The starting design is a nanobody (VHH) directed at a metallophosphoesterase from Bacillales. It has no well-defined position on that target in the model, so none of its contacts can be assigned. All structures and changes in affinity described here are computed, not measured.

Target sequence: MLTKEKILLDSKVVQKPGNIVSDMDGEKVMLNIDNGNYYNLGEIGGVIWEMIKEPISIERLIYMLMEEFDVEKKDCESHLISFLTNLSSECLIEVLNR

Starting nanobody: QLQLVETGGGLVKPGGSLRLSCVVSGFDIVVNELAWVRQAPGKELEWVSSIINLFKRTYYEDSVKGRFTISTDNAKNTLYLQMSSLKPEDTAVYYCARIILVAYMIDYWGQGTQVTVSS

Backbone model:
């Protein structure tokens, strides 16, 4: 069984509601009200979290990260998809495939 | 299949230096956050330093800042910790580890390497 919902370059992602977020020295720490779990997104994860307040495609996210950081596209894509997949598995984001 | 193997520990006098190495197989160190953590005798695990090369970010626990340097050799998929000005309180087993960014948990770590700082 399976199910492997992949996050693709044209997928969009957006924050789910229900997190209390603190910014601590440039790192973001979140409390999810529904499951009671704490999440430390760190500095870079916190930057990505702020970029997904509104629905946005993975391709656009890569572009925004490359504008802010001196990174190669392929490596950025690999990191971003891994990070977003972890967020999705924790039910912290919604993946919108249209 | 994921494996992290630490080496480079040993006995060193106070003020001395050591370089720890962690050879990683099964995943790319460039796009993951890696860390050094340590456990002194009778104490809890303590985070020491982290690196995520993709974004050129390094992080250090306050007591080692200025004395320890975390780095990588990406071609060898190897993580390093250069330790200088070592103190007896740095005595511990040092582990390299991969951190899951969202949960900030360790999902893989190695067997550890002993560092003893003693006269």
């Amino acid at each position: 069984m399976l199910t492997k919902e992949k996050i693709l370059l044209d997928s969009k992602v957006v924050q789910k509601p229900g997190n209390i977020v603190s910014d601590m020295d440039g790192e973001k720490v979140m409390l999810n009200i529904d499951n009671g779990n704490y999440y430390n997104l760190g500095e870079i994860g916190g930057v990505i979290w702020e970029m997904i307040k509104e629905p946005i495609s993975i391709e656009r996210l890569i572009y925004m990260l490359m504008e802010e950081f001196d990174v190669e596209k392929k490596d950025c894509e690999s990191h971003l998809i891994s990070f977003l997949t972890n967020l999705s598995s924790e039910c912290l984001i919604e993946v919108l495939n249209r | 299949q994921l494996q992290l193997v630490e080496t480079g520990g040993g006995l060193v006098k106070p003020g001395g230096s050591l370089r720890l190495s962690c050879v990683v197989s099964g995943f790319d160190i460039v796009v993951n956050e890696l860390a050094w953590v340590r456990q002194a005798p009778g104490k809890e695990l303590e985070w020491v330093s982290s690196i995520i090369n993709l974004f050129k970010r390094t992080y250090y626990e306050d007591s080692v800042k200025g004395r320890f340097t975390i780095s990588t050799d990406n071609a060898k998929n190897t993580l390093y910790l250069q330790m200088s000005s070592l103190k007896p309180e740095d005595t511990a087993v040092y582990y390299c580890a991969r951190i899951i960014l969202v949960a900030y948990m360790i999902d893989y770590w190695g067997q550890g390497t002993q560092v003893t700082v003693s006269s």

Residues are numbered sequentially along each chain, not by an antibody scheme. Every mutation is in the nanobody, and each variant is made from and compared with the working design, the best so far.

## Variant 1

Val31Asn + Arg57Trp decreases predicted affinity. CDR1 gains a polar amide, while CDR2 trades a positive charge for a large aromatic ring. With no reliable pose before or after, contacts cannot explain the loss.

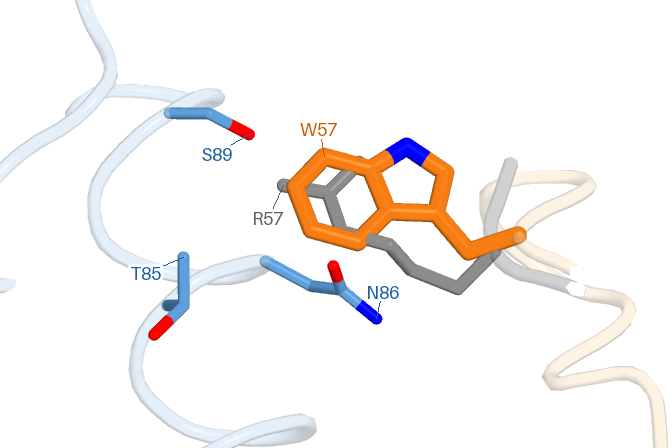
Arg57Trp near target Thr85, Asn86 and Ser89, with the old side chain gray, the new one orange and target residues blue. Throughout, dashed lines are the polar contacts of just the one model drawn; some don't hold up in repeat predictions, and the text doesn't count them.

## Variant 2

With Val31Ser + Tyr104Ser, predicted affinity decreases. Small hydroxyl side chains replace a branched hydrocarbon in CDR1 and a ring in CDR3. Less nonpolar surface may be available to bury, though the placement remains uncertain.

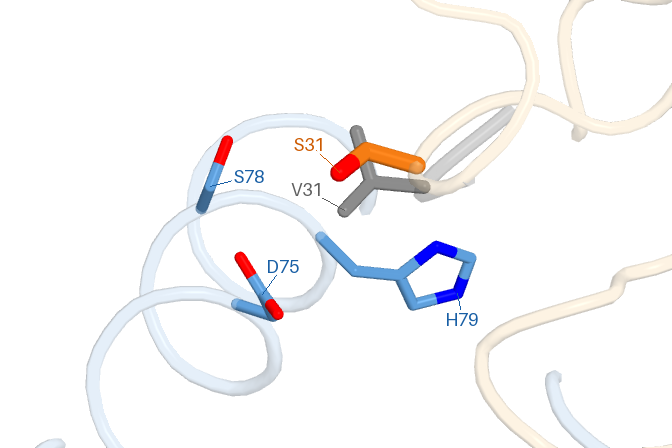
Val31Ser beside target Asp75, Ser78 and His79.

## Variant 3

Ile52Leu + Lys56Gly, both in CDR2, lowers predicted affinity. The first mutation moves a side-chain branch, and the second removes a charge and frees the backbone. No settled binding mode emerges.

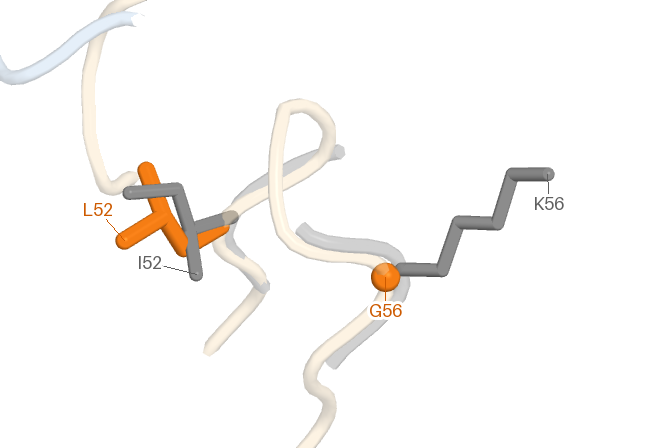
Ile52Leu + Lys56Gly, with no target residue near enough to draw.

## Variant 4

Phe55Leu + Tyr59Asn brings a decrease in predicted affinity. CDR2 gives up two aromatic rings for smaller groups, possibly sacrificing packing surface, but there is no dependable interface to confirm this.

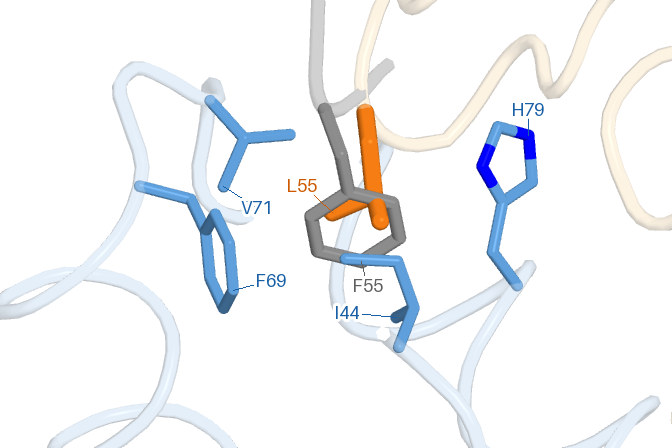
Phe55Leu with target Ile44, Phe69, Val71 and His79.

## Variant 5

For Ile52Gln + Lys56Tyr, predicted affinity falls. One CDR2 position turns from hydrophobic to polar and another from charged to aromatic, leaving the nanobody's orientation unresolved.

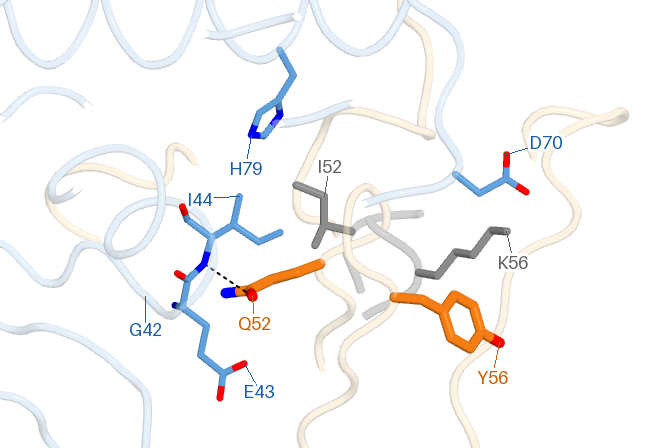
Ile52Gln + Lys56Tyr with target Glu43, Ile44, Asp70 and His79.

## Variant 6

Leu54Ile + Tyr59Trp decreases predicted affinity. Both CDR2 mutations look conservative, yet isoleucine branches closer to the backbone, and tryptophan is larger than tyrosine and lacks its hydroxyl. The complex is too uncertain to show which difference matters.

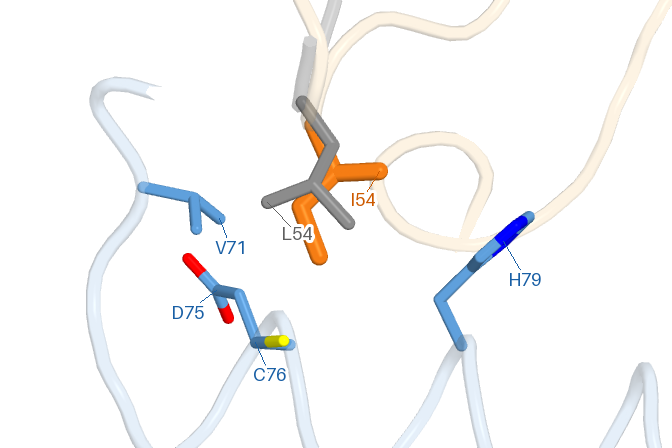
Leu54Ile beside target Val71, Asp75, Cys76 and His79.

## Variant 7

When Val31Ser + Val102Trp is introduced, predicted affinity drops. CDR1 becomes more polar and CDR3 much bulkier, without the nanobody finding a definite seat.

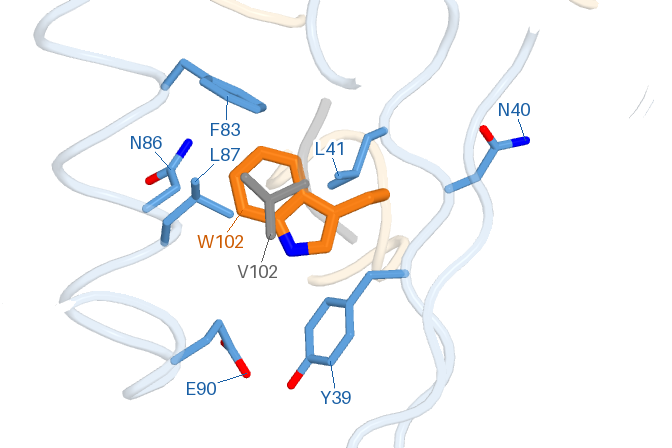
Val102Trp among target Tyr39, Leu41, Phe83 and Leu87.

## Variant 8

Leu54Tyr + Ala103Phe reduces predicted affinity. CDR2 and CDR3 each gain an aromatic ring, but the pose stays undefined, suggesting that extra surface alone is not enough.

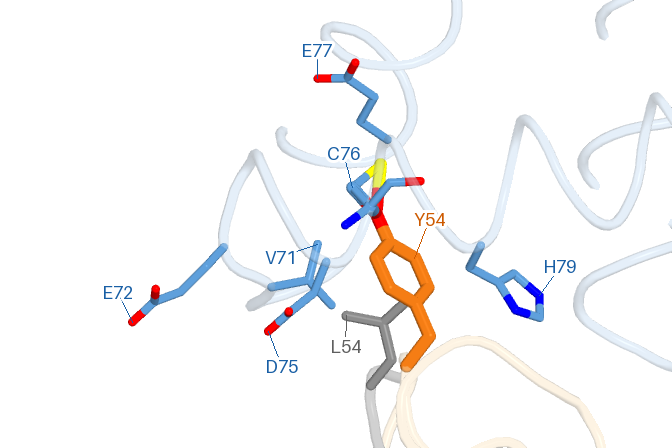
Leu54Tyr with target Val71, Glu72, Asp75 and His79.

## Variant 9

With Val102Met + Tyr104Ser, predicted affinity decreases. CDR3 acquires a longer, flexible side chain at one position and loses a ring at another. No trustworthy contacts account for the result.

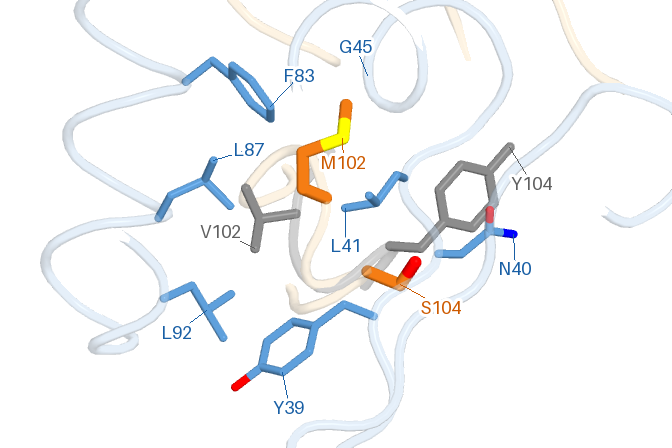
Val102Met + Tyr104Ser with target Tyr39, Leu41, Phe83 and Leu87.

## Variant 10

Phe55Leu + Tyr104Trp lowers predicted affinity. An aromatic ring leaves CDR2 while one in CDR3 grows, and the placement is again unclear. Phe55Leu recurs from variant 4, but neither pairing isolates its effect.

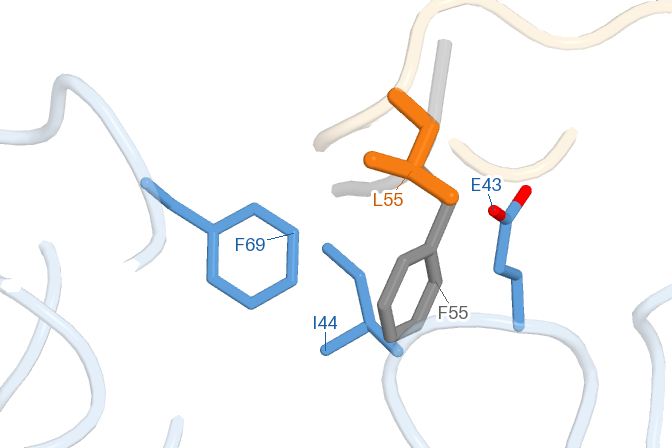
Phe55Leu near target Glu43, Ile44 and Phe69.

## Variant 11

Leu54Tyr + Phe55Tyr gives a decrease in predicted affinity. Adjacent hydrophobic positions in CDR2 gain hydroxyls, which are costly to bury without partners, although the lack of a firm pose leaves that explanation speculative. The starting sequence remains the working design.

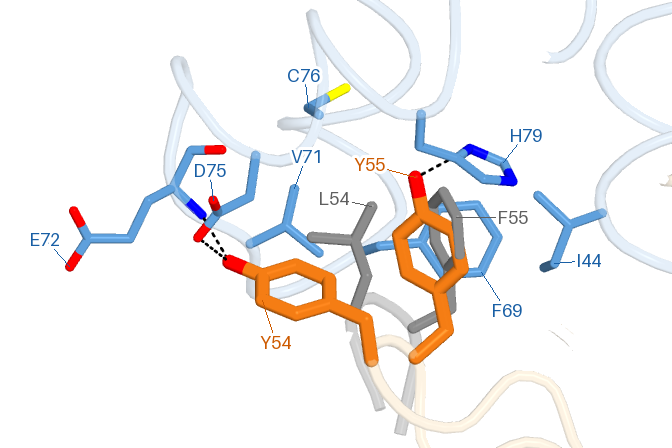
Leu54Tyr + Phe55Tyr with target Ile44, Phe69, Val71, Asp75 and His79.

## Variant 12

With Ala103Leu + Tyr104Gly, predicted affinity increases greatly. The nanobody now takes up a defined position. In CDR3, Leu103 lies against target Tyr39 on a strand and Glu90 on a helix, while Gly104 makes no lasting contact. Leucine plausibly reaches a surface that alanine cannot, and glycine may remove an obstruction or let the loop bend, but their contributions cannot be separated.

Elsewhere in this pose, nanobody Val31, Phe55 and Leu101, one from each CDR, converge on target His79. Both mutations are carried forward in the new working design.

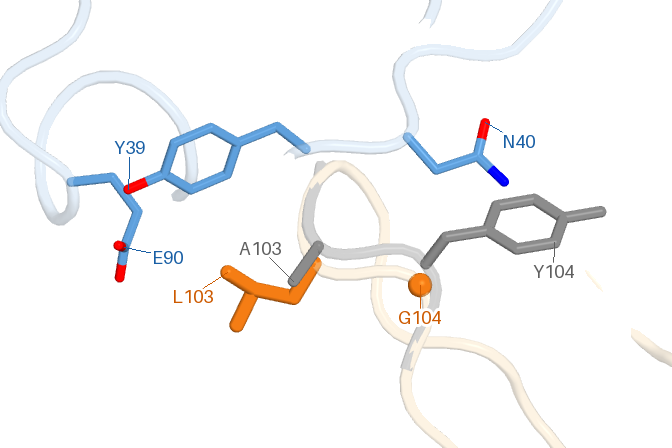
Ala103Leu + Tyr104Gly beside target Tyr39, Asn40 and Glu90.

## Variant 13

Val31Ser + Leu101Phe decreases predicted affinity sharply. In the working design, Val31 rests on target Asp75 and hydrogen-bonds through its backbone to His79. Leu101, in CDR3, fits against target His79 and Phe83 and makes a backbone hydrogen bond to Asn86. The variant no longer has a reliable pose. A rigid ring may fit this helical face poorly, and the smaller serine may add to the cost.

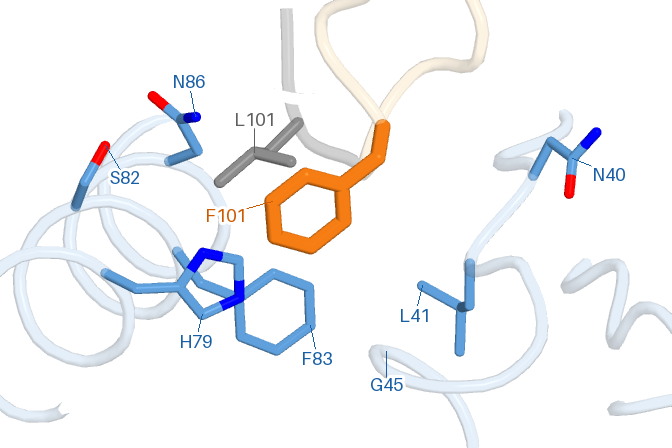
Leu101Phe among target Leu41, His79, Ser82, Phe83 and Asn86.

## Variant 14

Phe55Trp + Val102Gly increases predicted affinity. Phe55 occupies a largely hydrophobic patch formed by target Ile44, Phe69, Val71 and His79. Tryptophan keeps these contacts, reaches Leu65 as well and adds a hydrogen bond to His79, consistent with its larger ring system and NH donor.

Val102, meanwhile, nestles against target Tyr39, Phe83, Asn86 and Leu87 and shares a backbone-to-backbone hydrogen bond with Asn40. Glycine loses that bond and only grazes the area, but its neighbors Ile100 and Leu103 both gain contact with target Asn86. The improvement may come from the tryptophan, from a resettled CDR3 or from both. The pair joins the working design.

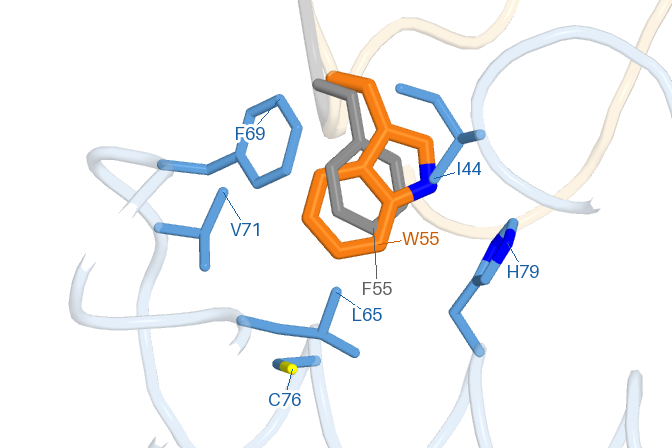
Phe55Trp among target Ile44, Leu65, Phe69, Val71 and His79.

## Variant 15

For Val31Lys + Trp55Val, predicted affinity falls steeply. The defined binding mode is lost too. Valine is probably too short to span the target patch from Ile44 to Val71, and its side chain cannot hydrogen-bond to His79. Lysine at position 31 might in principle pair with target Asp75, but any such benefit fails to compensate.

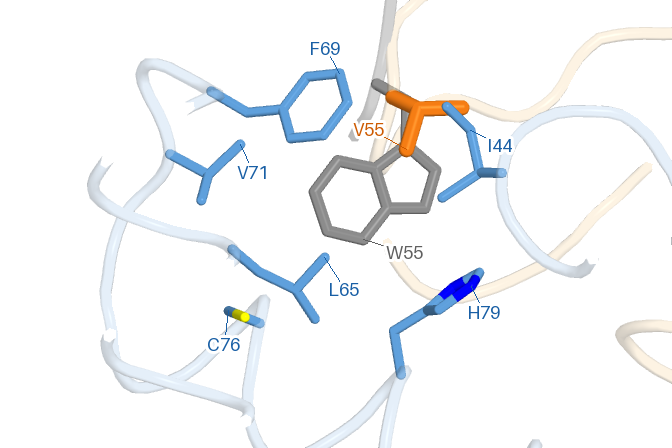
Trp55Val with target Ile44, Leu65, Phe69, Val71 and His79.

## Variant 16

Val31Gly + Gly102Arg causes a large decrease in predicted affinity. Position 31 loses the side chain that meets target Asp75. Position 102, which had lightly brushed target Tyr39, Asn40, Leu41, Phe83 and Leu87, gains a long, charged one. Arginine seems ill suited to these mostly nonpolar surroundings, though the variant cannot be placed well enough to tell.

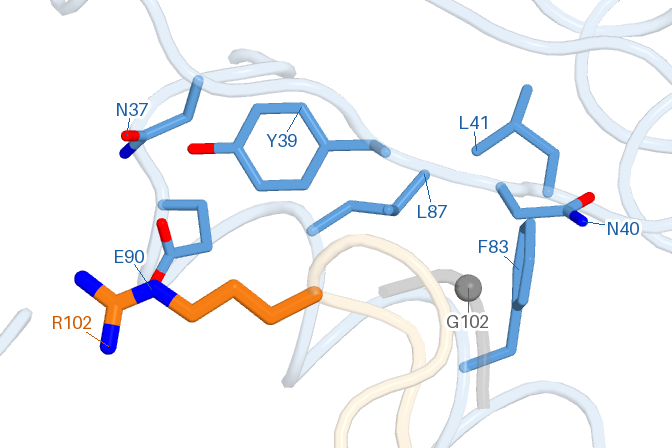
Gly102Arg among target Tyr39, Leu41, Phe83, Leu87 and Glu90.

## Variant 17

With Val31Ser + Leu103Phe, predicted affinity decreases greatly. Here the pose stays defined. Ser31 gives up valine's contact with target Asp75 but keeps the backbone hydrogen bond to His79, leans on that residue and adds a hydrogen bond to Ser78. Phe103 touches target Tyr39, Asn86 and Glu90, just as leucine does, while nanobody Ile100 loses its contact with Asn86. The ring may disturb the fit of CDR3, but these modest shifts do not fully explain so large a loss.

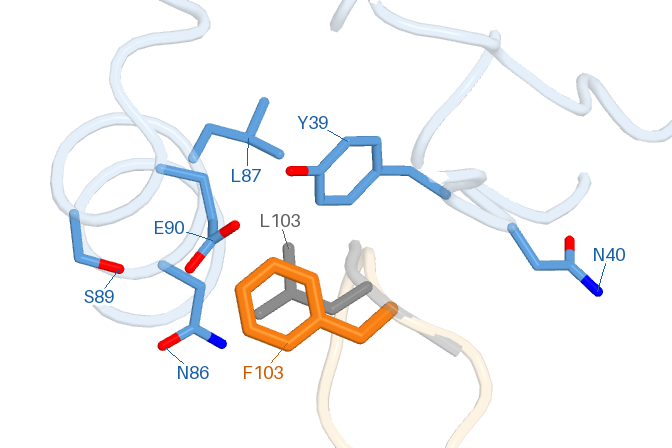
Leu103Phe beside target Tyr39, Asn86 and Glu90.

## The final design

The best design overall is variant 14, which carries Phe55Trp + Val102Gly + Ala103Leu + Tyr104Gly. Its predicted affinity is far higher than that of the start, and its interface is modelled with confidence.

Final nanobody: QLQLVETGGGLVKPGGSLRLSCVVSGFDIVVNELAWVRQAPGKELEWVSSIINLWKRTYYEDSVKGRFTISTDNAKNTLYLQMSSLKPEDTAVYYCARIILGLGMIDYWGQGTQVTVSS

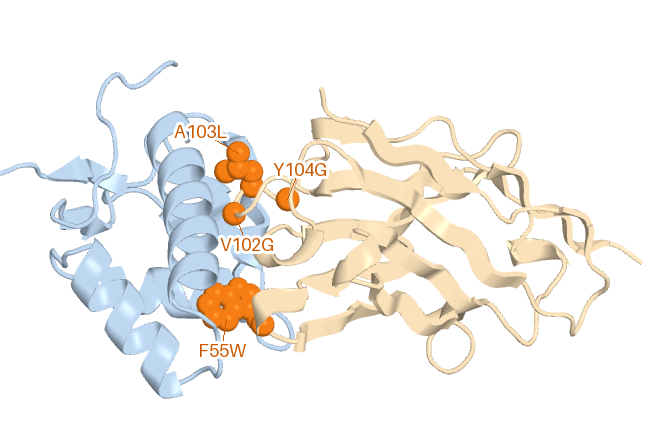
The whole final complex, with the target pale blue, the nanobody pale orange and side chains that differ from the start as orange spheres.

## What the target wants

The predictions favor a largely hydrophobic interface around target His79, supported by hydrogen bonds. In CDR2, they favor a large aromatic donor, Trp55, on the patch of target Ile44, Leu65, Phe69 and Val71, with aliphatic Leu54 alongside. Nanobody Arg57 and Tyr59 meet target Glu43 with a salt bridge and a hydrogen bond, respectively.

In CDR3, the favored arrangement has Leu101 against target His79 and Phe83, Leu103 against Tyr39, Asn86 and Glu90, and Ile100 against Asn86, with glycines at positions 102 and 104. In CDR1, compact Val31 covers target Asp75. Every variant that replaces it fares worse, although each also carries another mutation. Nanobody Asp28 lies near the like charge of target Asp75, a possible liability left untested.

The predictions disfavor combinations that shrink position 55, put phenylalanine at 101 or 103, or bring bulk or charge to 102. Because all mutations come in pairs, these preferences are inferences about a set of side chains that fit together.